# Reading a minibinder interface with a PadR family regulator

The target is a PadR family transcriptional regulator from a Gemmatimonadota bacterium, and the sequence may cover just one domain of it. The binding site spans helices, strands and loops, mixing charged side chains with nonpolar ones.

Target sequence: MARKNTSEMAVMGLLAMGARTGYDVRKDCEEKLSHFWSESYGQIYPVLRALHERGWVDREPVAGGGPTRYEHQLTDEGLAALQEWIAAPPQPLRVRDELLLKLFLGRLVDRKDLGVLLRAHAKRAGARRDGLLAIREMMKAGRSDLPDAPFWLVTVDFGIRSLEAQAEWAHASLKALGLEEVGEEDG

Starting design: SINYDDVVYYEKKKVTKEELEELKKEYEELREHIKKTKDEFEREMLSQINGRLYRVIKRAERENA

The binder has 65 residues and meets the site mainly through its third helix, with help from the second. Every structure and outcome here is computed, with binding judged from models of the complex rather than from experiments. Each step alters the reference, meaning the best design so far, which at first is the starting design.

## Step 1

What follows when the binder receives R31I in helix 2 and F41M, S47F and Y54K in helix 3?

Prediction: The set is predicted to impair binding severely, leaving no reliable pose. In the reference, Arg31 forms salt bridges with target Glu60 and Glu71, which isoleucine cannot make. Phe41 rests on target Arg143 and Leu146, Ser47 lies against target Gly18, and Tyr54 hydrogen-bonds to target Asp58. With all of these altered, no single substitution can be blamed.

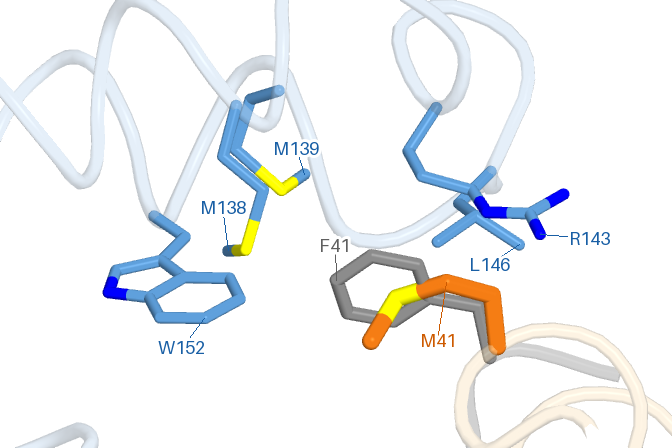
F41M is laid onto the reference pose near target Met138, Arg143 and Leu146, with the old side chain gray, the new one orange and target residues blue. Each close-up shows one of several predicted models, with close polar atoms joined by dashes; the description keeps to bonds found in a majority of the models.

## Step 2

How does the binder fare with D39N, in the loop before helix 3, plus N50D, Y54E and R55K?

Prediction: It scores far below the reference, and its placement becomes uncertain. Asn39 lacks the charge that pairs Asp39 with target Arg143. Asp50 replaces a hydrogen-bond partner of target Gln73, and Lys55 shortens a side chain touching target Leu74 and Asp76. Glu54 would bring negative charge near target Asp58. Any of these could contribute.

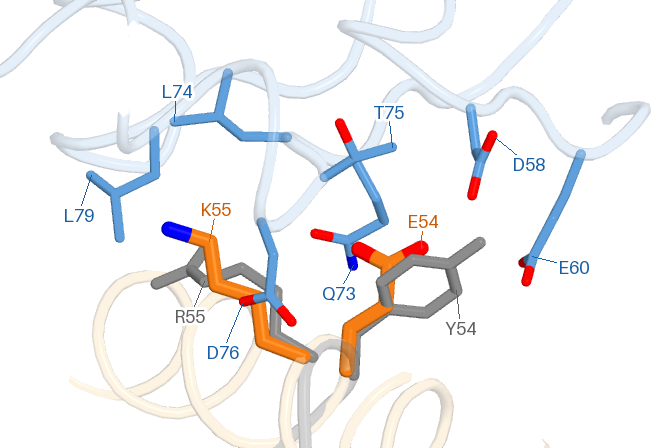
R55K and Y54E are laid onto the reference pose beside target Asp58, Gln73, Leu74 and Asp76.

## Step 3

What does F41K, at the start of helix 3, do alone?

Prediction: It is predicted to destabilize the complex greatly, and no dependable pose emerges. Binder Phe41 lies against target Arg143 and Leu146. Lysine removes the flat nonpolar surface and would put positive charge near that arginine, a likely poor match.

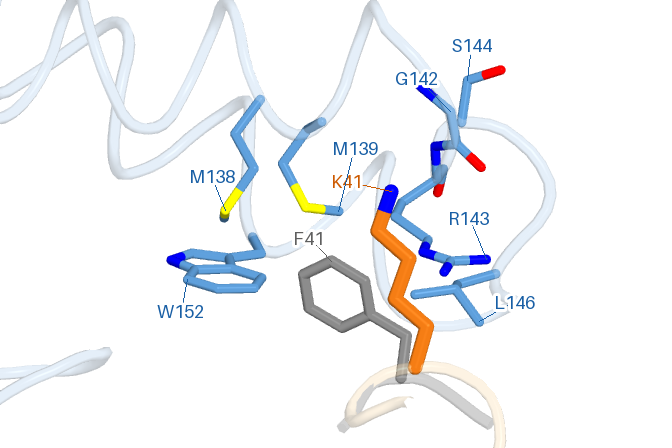
F41K is laid onto the reference pose among target Met138, Met139, Arg143, Leu146 and Trp152.

## Step 4

What is the effect of R59Q, late in helix 3?

Prediction: It is predicted to be very harmful, with the binder no longer reliably placed. Binder Arg59 only grazes target Asp76. Losing positive charge near that acid may matter, but so faint a contact does not explain the size of the drop.

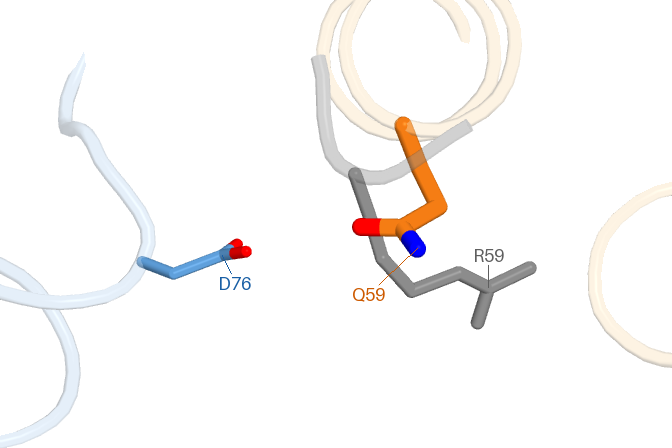
R59Q is shown near target Asp76.

## Step 5

How do F41W, E44S, N50S and R55H, all in helix 3, work together?

Prediction: The variant falls far below the reference and has no trustworthy pose. Tryptophan enlarges the ring beside target Leu146, while Ser44 cannot keep the salt bridge to target Lys32. Ser50 and His55 have less reach toward target Gln73 and Asp76, respectively. Their separate effects remain unknown.

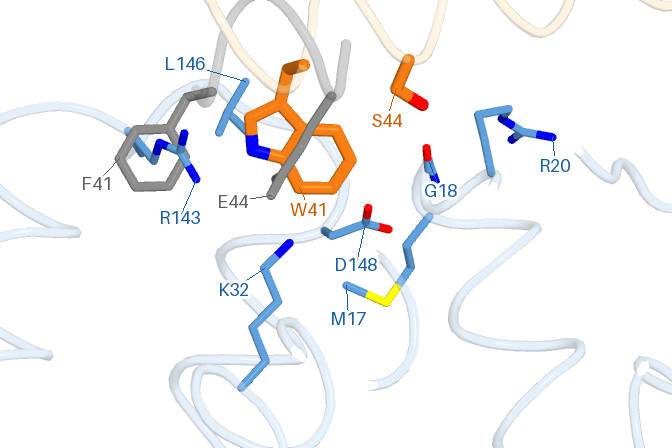
F41W and E44S are shown with target Met17, Lys32, Arg143 and Leu146.

## Step 6

What happens with E44M, early in helix 3?

Prediction: It is predicted to improve binding, and this design becomes the reference. Binder Glu44 pairs with target Lys32 but also sits near the like charge of Asp28. Met44 instead nestles against target Lys32 and Leu146. Binder Glu40 now bridges to Lys32, and binder Phe41 reaches target Trp152. Methionine probably relieves repulsion and adds nonpolar contact while a neighbor takes over the charge pairing.

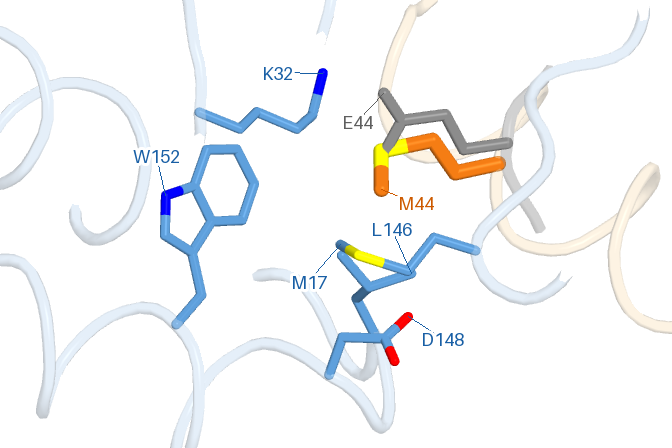
E44M is shown among target Met17, Lys32, Leu146 and Trp152.

## Step 7

What does E40I do at the beginning of helix 3?

Prediction: It is predicted to be harmful. Binder Glu40 lies near target Asp28 and Glu31, both negative, but forms a salt bridge with Lys32. Ile40 makes no lasting contact with the target, suggesting that the bridge is worth more than the repulsion costs.

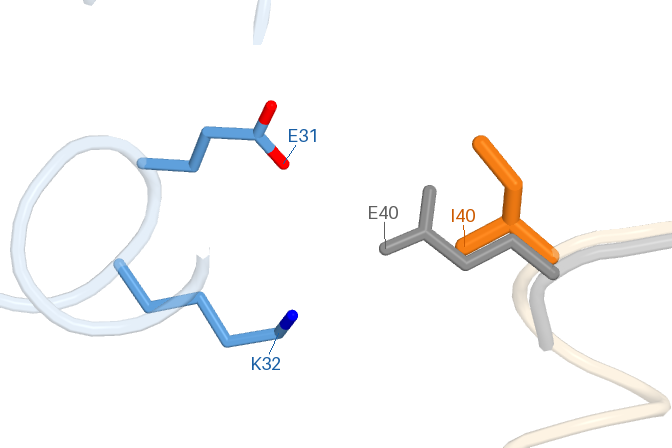
E40I is shown beside target Glu31 and Lys32.

## Step 8

How does Y27W in helix 2 combine with F41L, M45L and K58L in helix 3?

Prediction: Together they are predicted to destabilize the complex sharply, and the pose is unresolved. Trp27 lacks the hydroxyl suited to bonding with target Gln73. Leucines replace the ring against target Met139 and Trp152, the flexible chain against Leu146, and a lysine that just brushes target Asp58. The loss cannot be traced to any one of them.

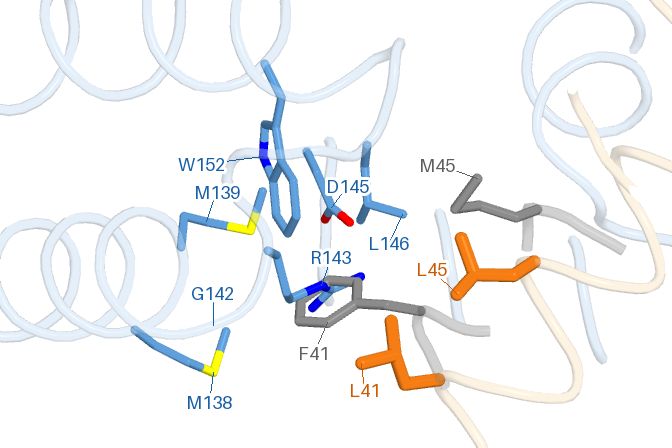
F41L and M45L are shown near target Met139, Asp145, Leu146 and Trp152.

## Step 9

What comes of E40K, F41I, G51H and Y54F along helix 3?

Prediction: The design scores far below the reference, without a credible placement. Lys40 reverses the charge facing target Lys32, and Ile41 removes the ring against target Trp152. His51 adds bulk near target Arg20 and Gln73, while Phe54 cannot hydrogen-bond to target Asp58 through its side chain. Each is a plausible cost, but none is isolated.

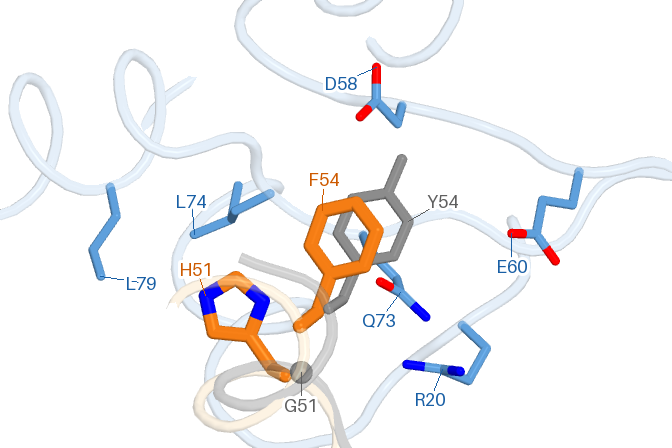
Y54F and G51H are shown with target Arg20, Asp58, Glu60 and Gln73.

## Step 10

What if Y27L in helix 2 accompanies F41W, Q48N and R59A in helix 3?

Prediction: A large loss of binding is predicted, and the model settles on no convincing pose. Leu27 cannot keep the hydrogen bond to target Gln73, and Trp41 needs more room beside target Met139 and Trp152. Asn48 shortens the side chain linking target Met17 and Asp148. Ala59 removes the charge near target Asp76, as step 4 did, so the other substitutions need not be responsible.

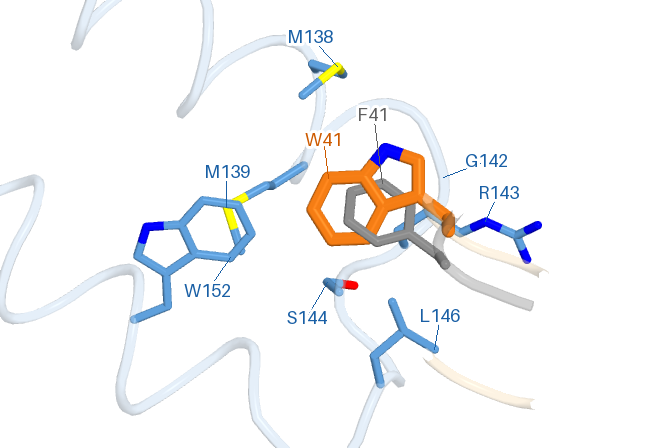
F41W is shown among target Met138, Met139, Arg143 and Trp152.

## Step 11

How does Y54Q, midway along helix 3, fare alone?

Prediction: It is predicted to be strongly harmful, leaving the binder's position in doubt. Binder Tyr54 hydrogen-bonds to target Asp58 and lies against both Asp58 and Gln73. Glutamine can also donate hydrogen bonds, but probably cannot match the ring's reach and broad surface.

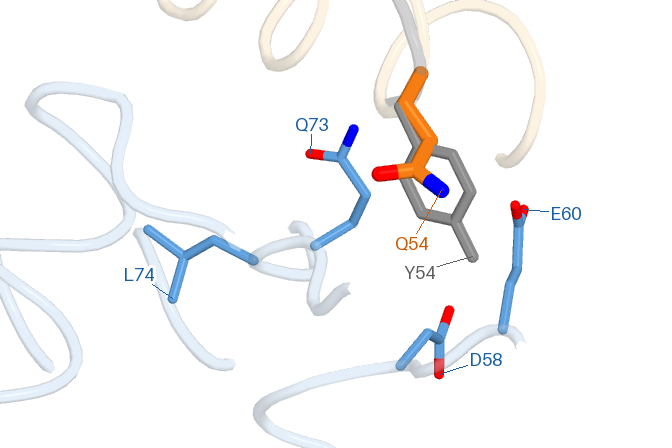
Y54Q is laid onto the reference pose beside target Asp58, Glu60, Gln73 and Leu74.

## Step 12

What does E40R do at the beginning of helix 3?

Prediction: It scores far below the reference and yields no reliable pose. Arginine might seem suited to target Asp28 and Glu31, but it gives up binder Glu40's salt bridge and could repel target Lys32. That would fit the milder loss with neutral isoleucine in step 7.

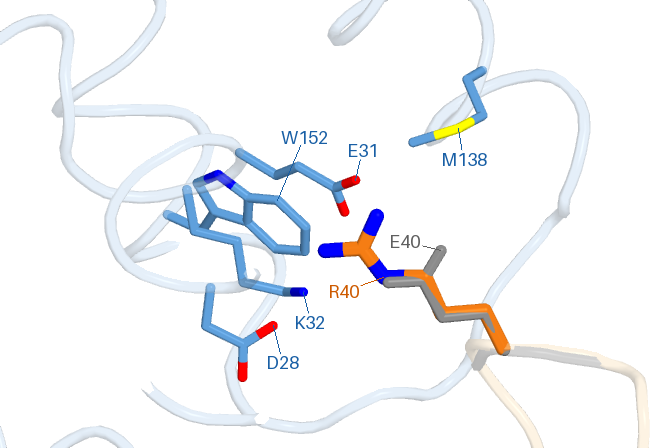
E40R is laid onto the reference pose near target Asp28, Glu31 and Lys32.

## Step 13

What follows from Y4R and D5E in helix 1, H33K in helix 2 and N64H at the end of helix 3?

Prediction: The set is predicted to be helpful, and all four substitutions pass into the new reference. None of the original residues touches the target consistently. Afterward, binder Arg4 just skims target Pro147, the other three still make no lasting contact, and binder Met45 gains contact with target Asp145. These small shifts do not clearly explain the gain, and no one substitution earns the credit.

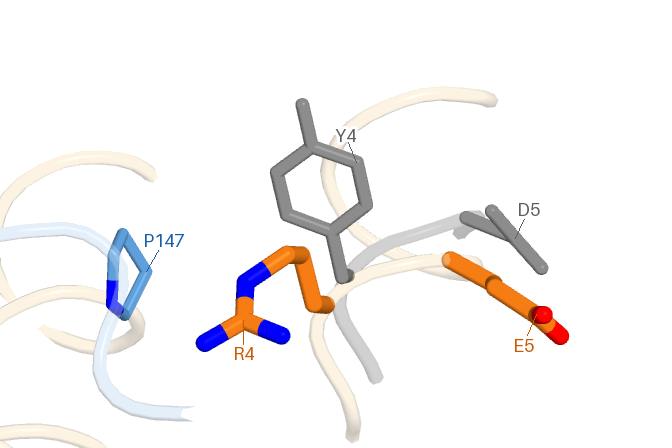
Y4R and D5E are shown with target Pro147.

## Step 14

What is the effect of M44Y, early in helix 3?

Prediction: It is predicted to impair binding. Binder Met44 rests on target Lys32, Leu146 and Trp152. Tyr44 instead lies against target Gly18, Ala19 and Asp28, hydrogen-bonding to Asp28. Binder Asp39 gains a salt bridge to target Arg143 and binder Phe41 meets target Leu146, but binder Met45 leaves target Asp145. The new contacts apparently do not make up for methionine's fit in the nonpolar patch.

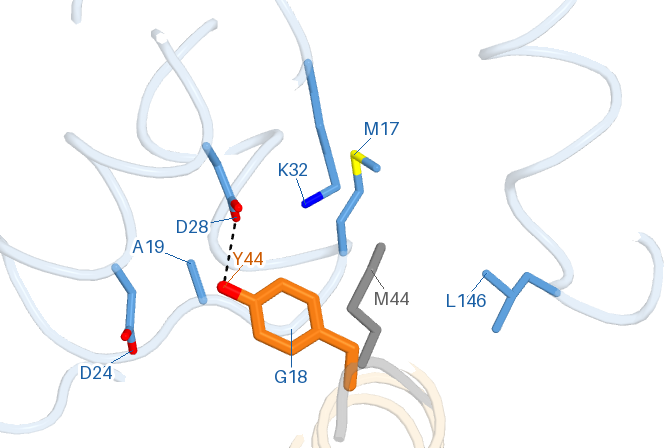
M44Y is shown among target Gly18, Ala19, Asp28, Lys32 and Leu146.

## Step 15

How does the binder respond to Q48D in helix 3?

Prediction: The variant scores below the reference. Binder Gln48 lies against target Met17 and hydrogen-bonds to its backbone and to target Asp148. Asp48 only brushes target Ala16, probably because it is shorter, cannot donate those bonds and shares Asp148's charge. Binder Tyr27 and Arg31 also lose contacts with target Glu60, although binder Phe41 gains one with target Leu146.

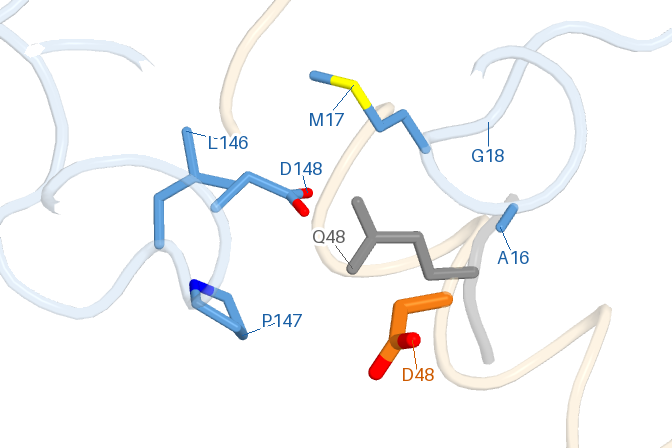
Q48D is shown near target Ala16, Met17 and Asp148.

## Step 16

What does R55E do in helix 3?

Prediction: It is predicted to destabilize the complex greatly, with no clear pose remaining. Binder Arg55 stretches across target Leu74, Thr75, Asp76 and Leu79. Glutamate offers less surface and would bring negative charge beside Asp76, and both probably count against it.

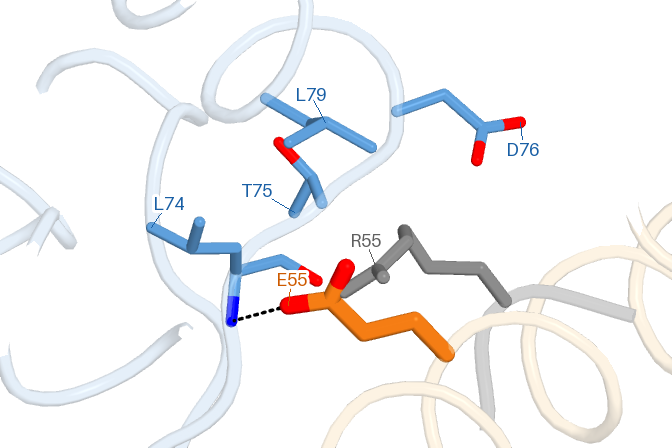
R55E is shown beside target Leu74, Thr75, Asp76 and Leu79.

## Step 17

How do F41Y, S47G, Q48N and R55I fare together in helix 3?

Prediction: They are predicted to be very harmful, though the binder keeps a pose. Tyr41 trades target Met139 for Leu146 within the same patch. Gly47 loses the hydrogen bond to the backbone of target Gly18, Asn48 bonds to the backbone of target Ala16 instead of Met17 and Asp148, and Ile55 loses target Leu74. Binder Asp39 and Arg59 gain contacts with target Arg143 and Asp76, respectively. The lost hydrogen bonds may matter, but the causes cannot be separated.

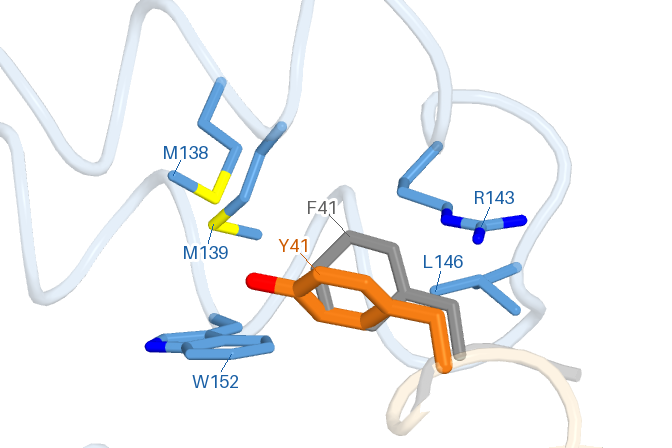
F41Y is shown among target Met138, Met139, Arg143, Leu146 and Trp152.

## Step 18

What happens with R62K, near the end of helix 3?

Prediction: It is predicted to be harmless but no improvement, so the reference stays. Binder Arg62 forms a salt bridge with target Asp76, whereas Lys62 merely grazes target Glu77. Binder Tyr27 and Arg31 also lose their packing against target Glu60. The bridge at the edge of the interface therefore seems dispensable, at least with positive charge retained.

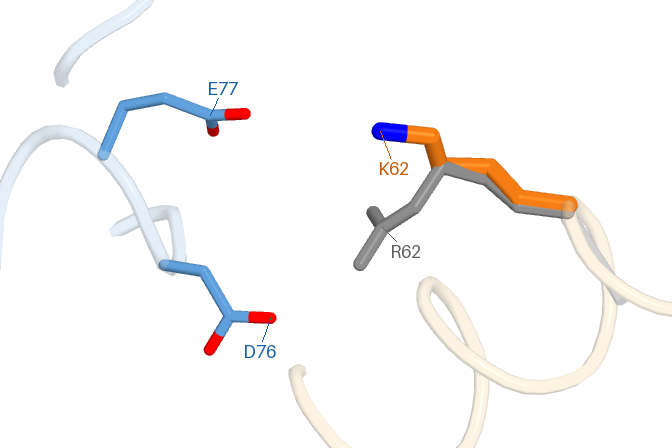
R62K is shown near target Asp76 and Glu77.

## What this target wants from a binder

The best design comes from step 13 and carries E44M together with Y4R, D5E, H33K and N64H. It scores far above the starting design, and its interface is predicted with confidence.

Final design: SINREDVVYYEKKKVTKEELEELKKEYEELREKIKKTKDEFERMMLSQINGRLYRVIKRAEREHA

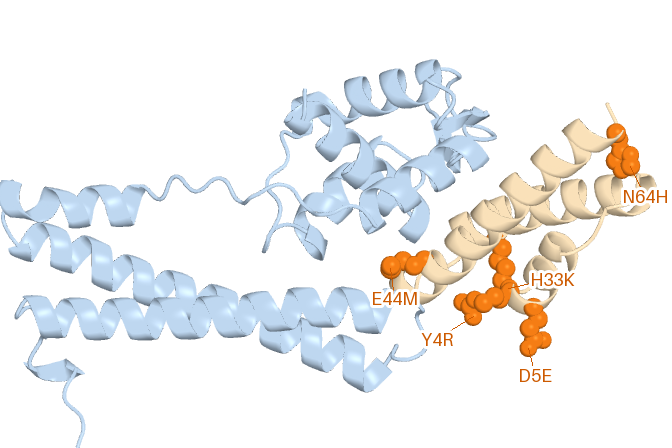
The final complex is shown with the target pale blue, the binder pale orange and the side chains that differ from the start as orange spheres.

The predictions favor nonpolar side chains early in helix 3: Phe41 against target Met138, Met139, Arg143 and Trp152, and flexible Met44 against target Lys32, Leu146 and Trp152. Beside them, they favor an acid at binder position 40 to pair with target Lys32.

Farther along the binder, they favor Gln48 for hydrogen bonds to target Met17 and Asp148, Tyr54 for its ring and hydroxyl at target Asp58, and long, positive Arg55 across target Leu74, Asp76 and Leu79. Arg59 is also preferred, for unclear reasons, while position 62 accepts arginine or lysine. Binder Tyr27 and Arg31 engage the target's strands, Met45 meets Leu146 and Ser47 bonds to Gly18, but none of these is tested alone.

The predictions argue against positive charge at binder positions 40 and 41, acids at 44, 48 and 55, isoleucine at 40, tyrosine at 44, and glutamine at 54 or 59.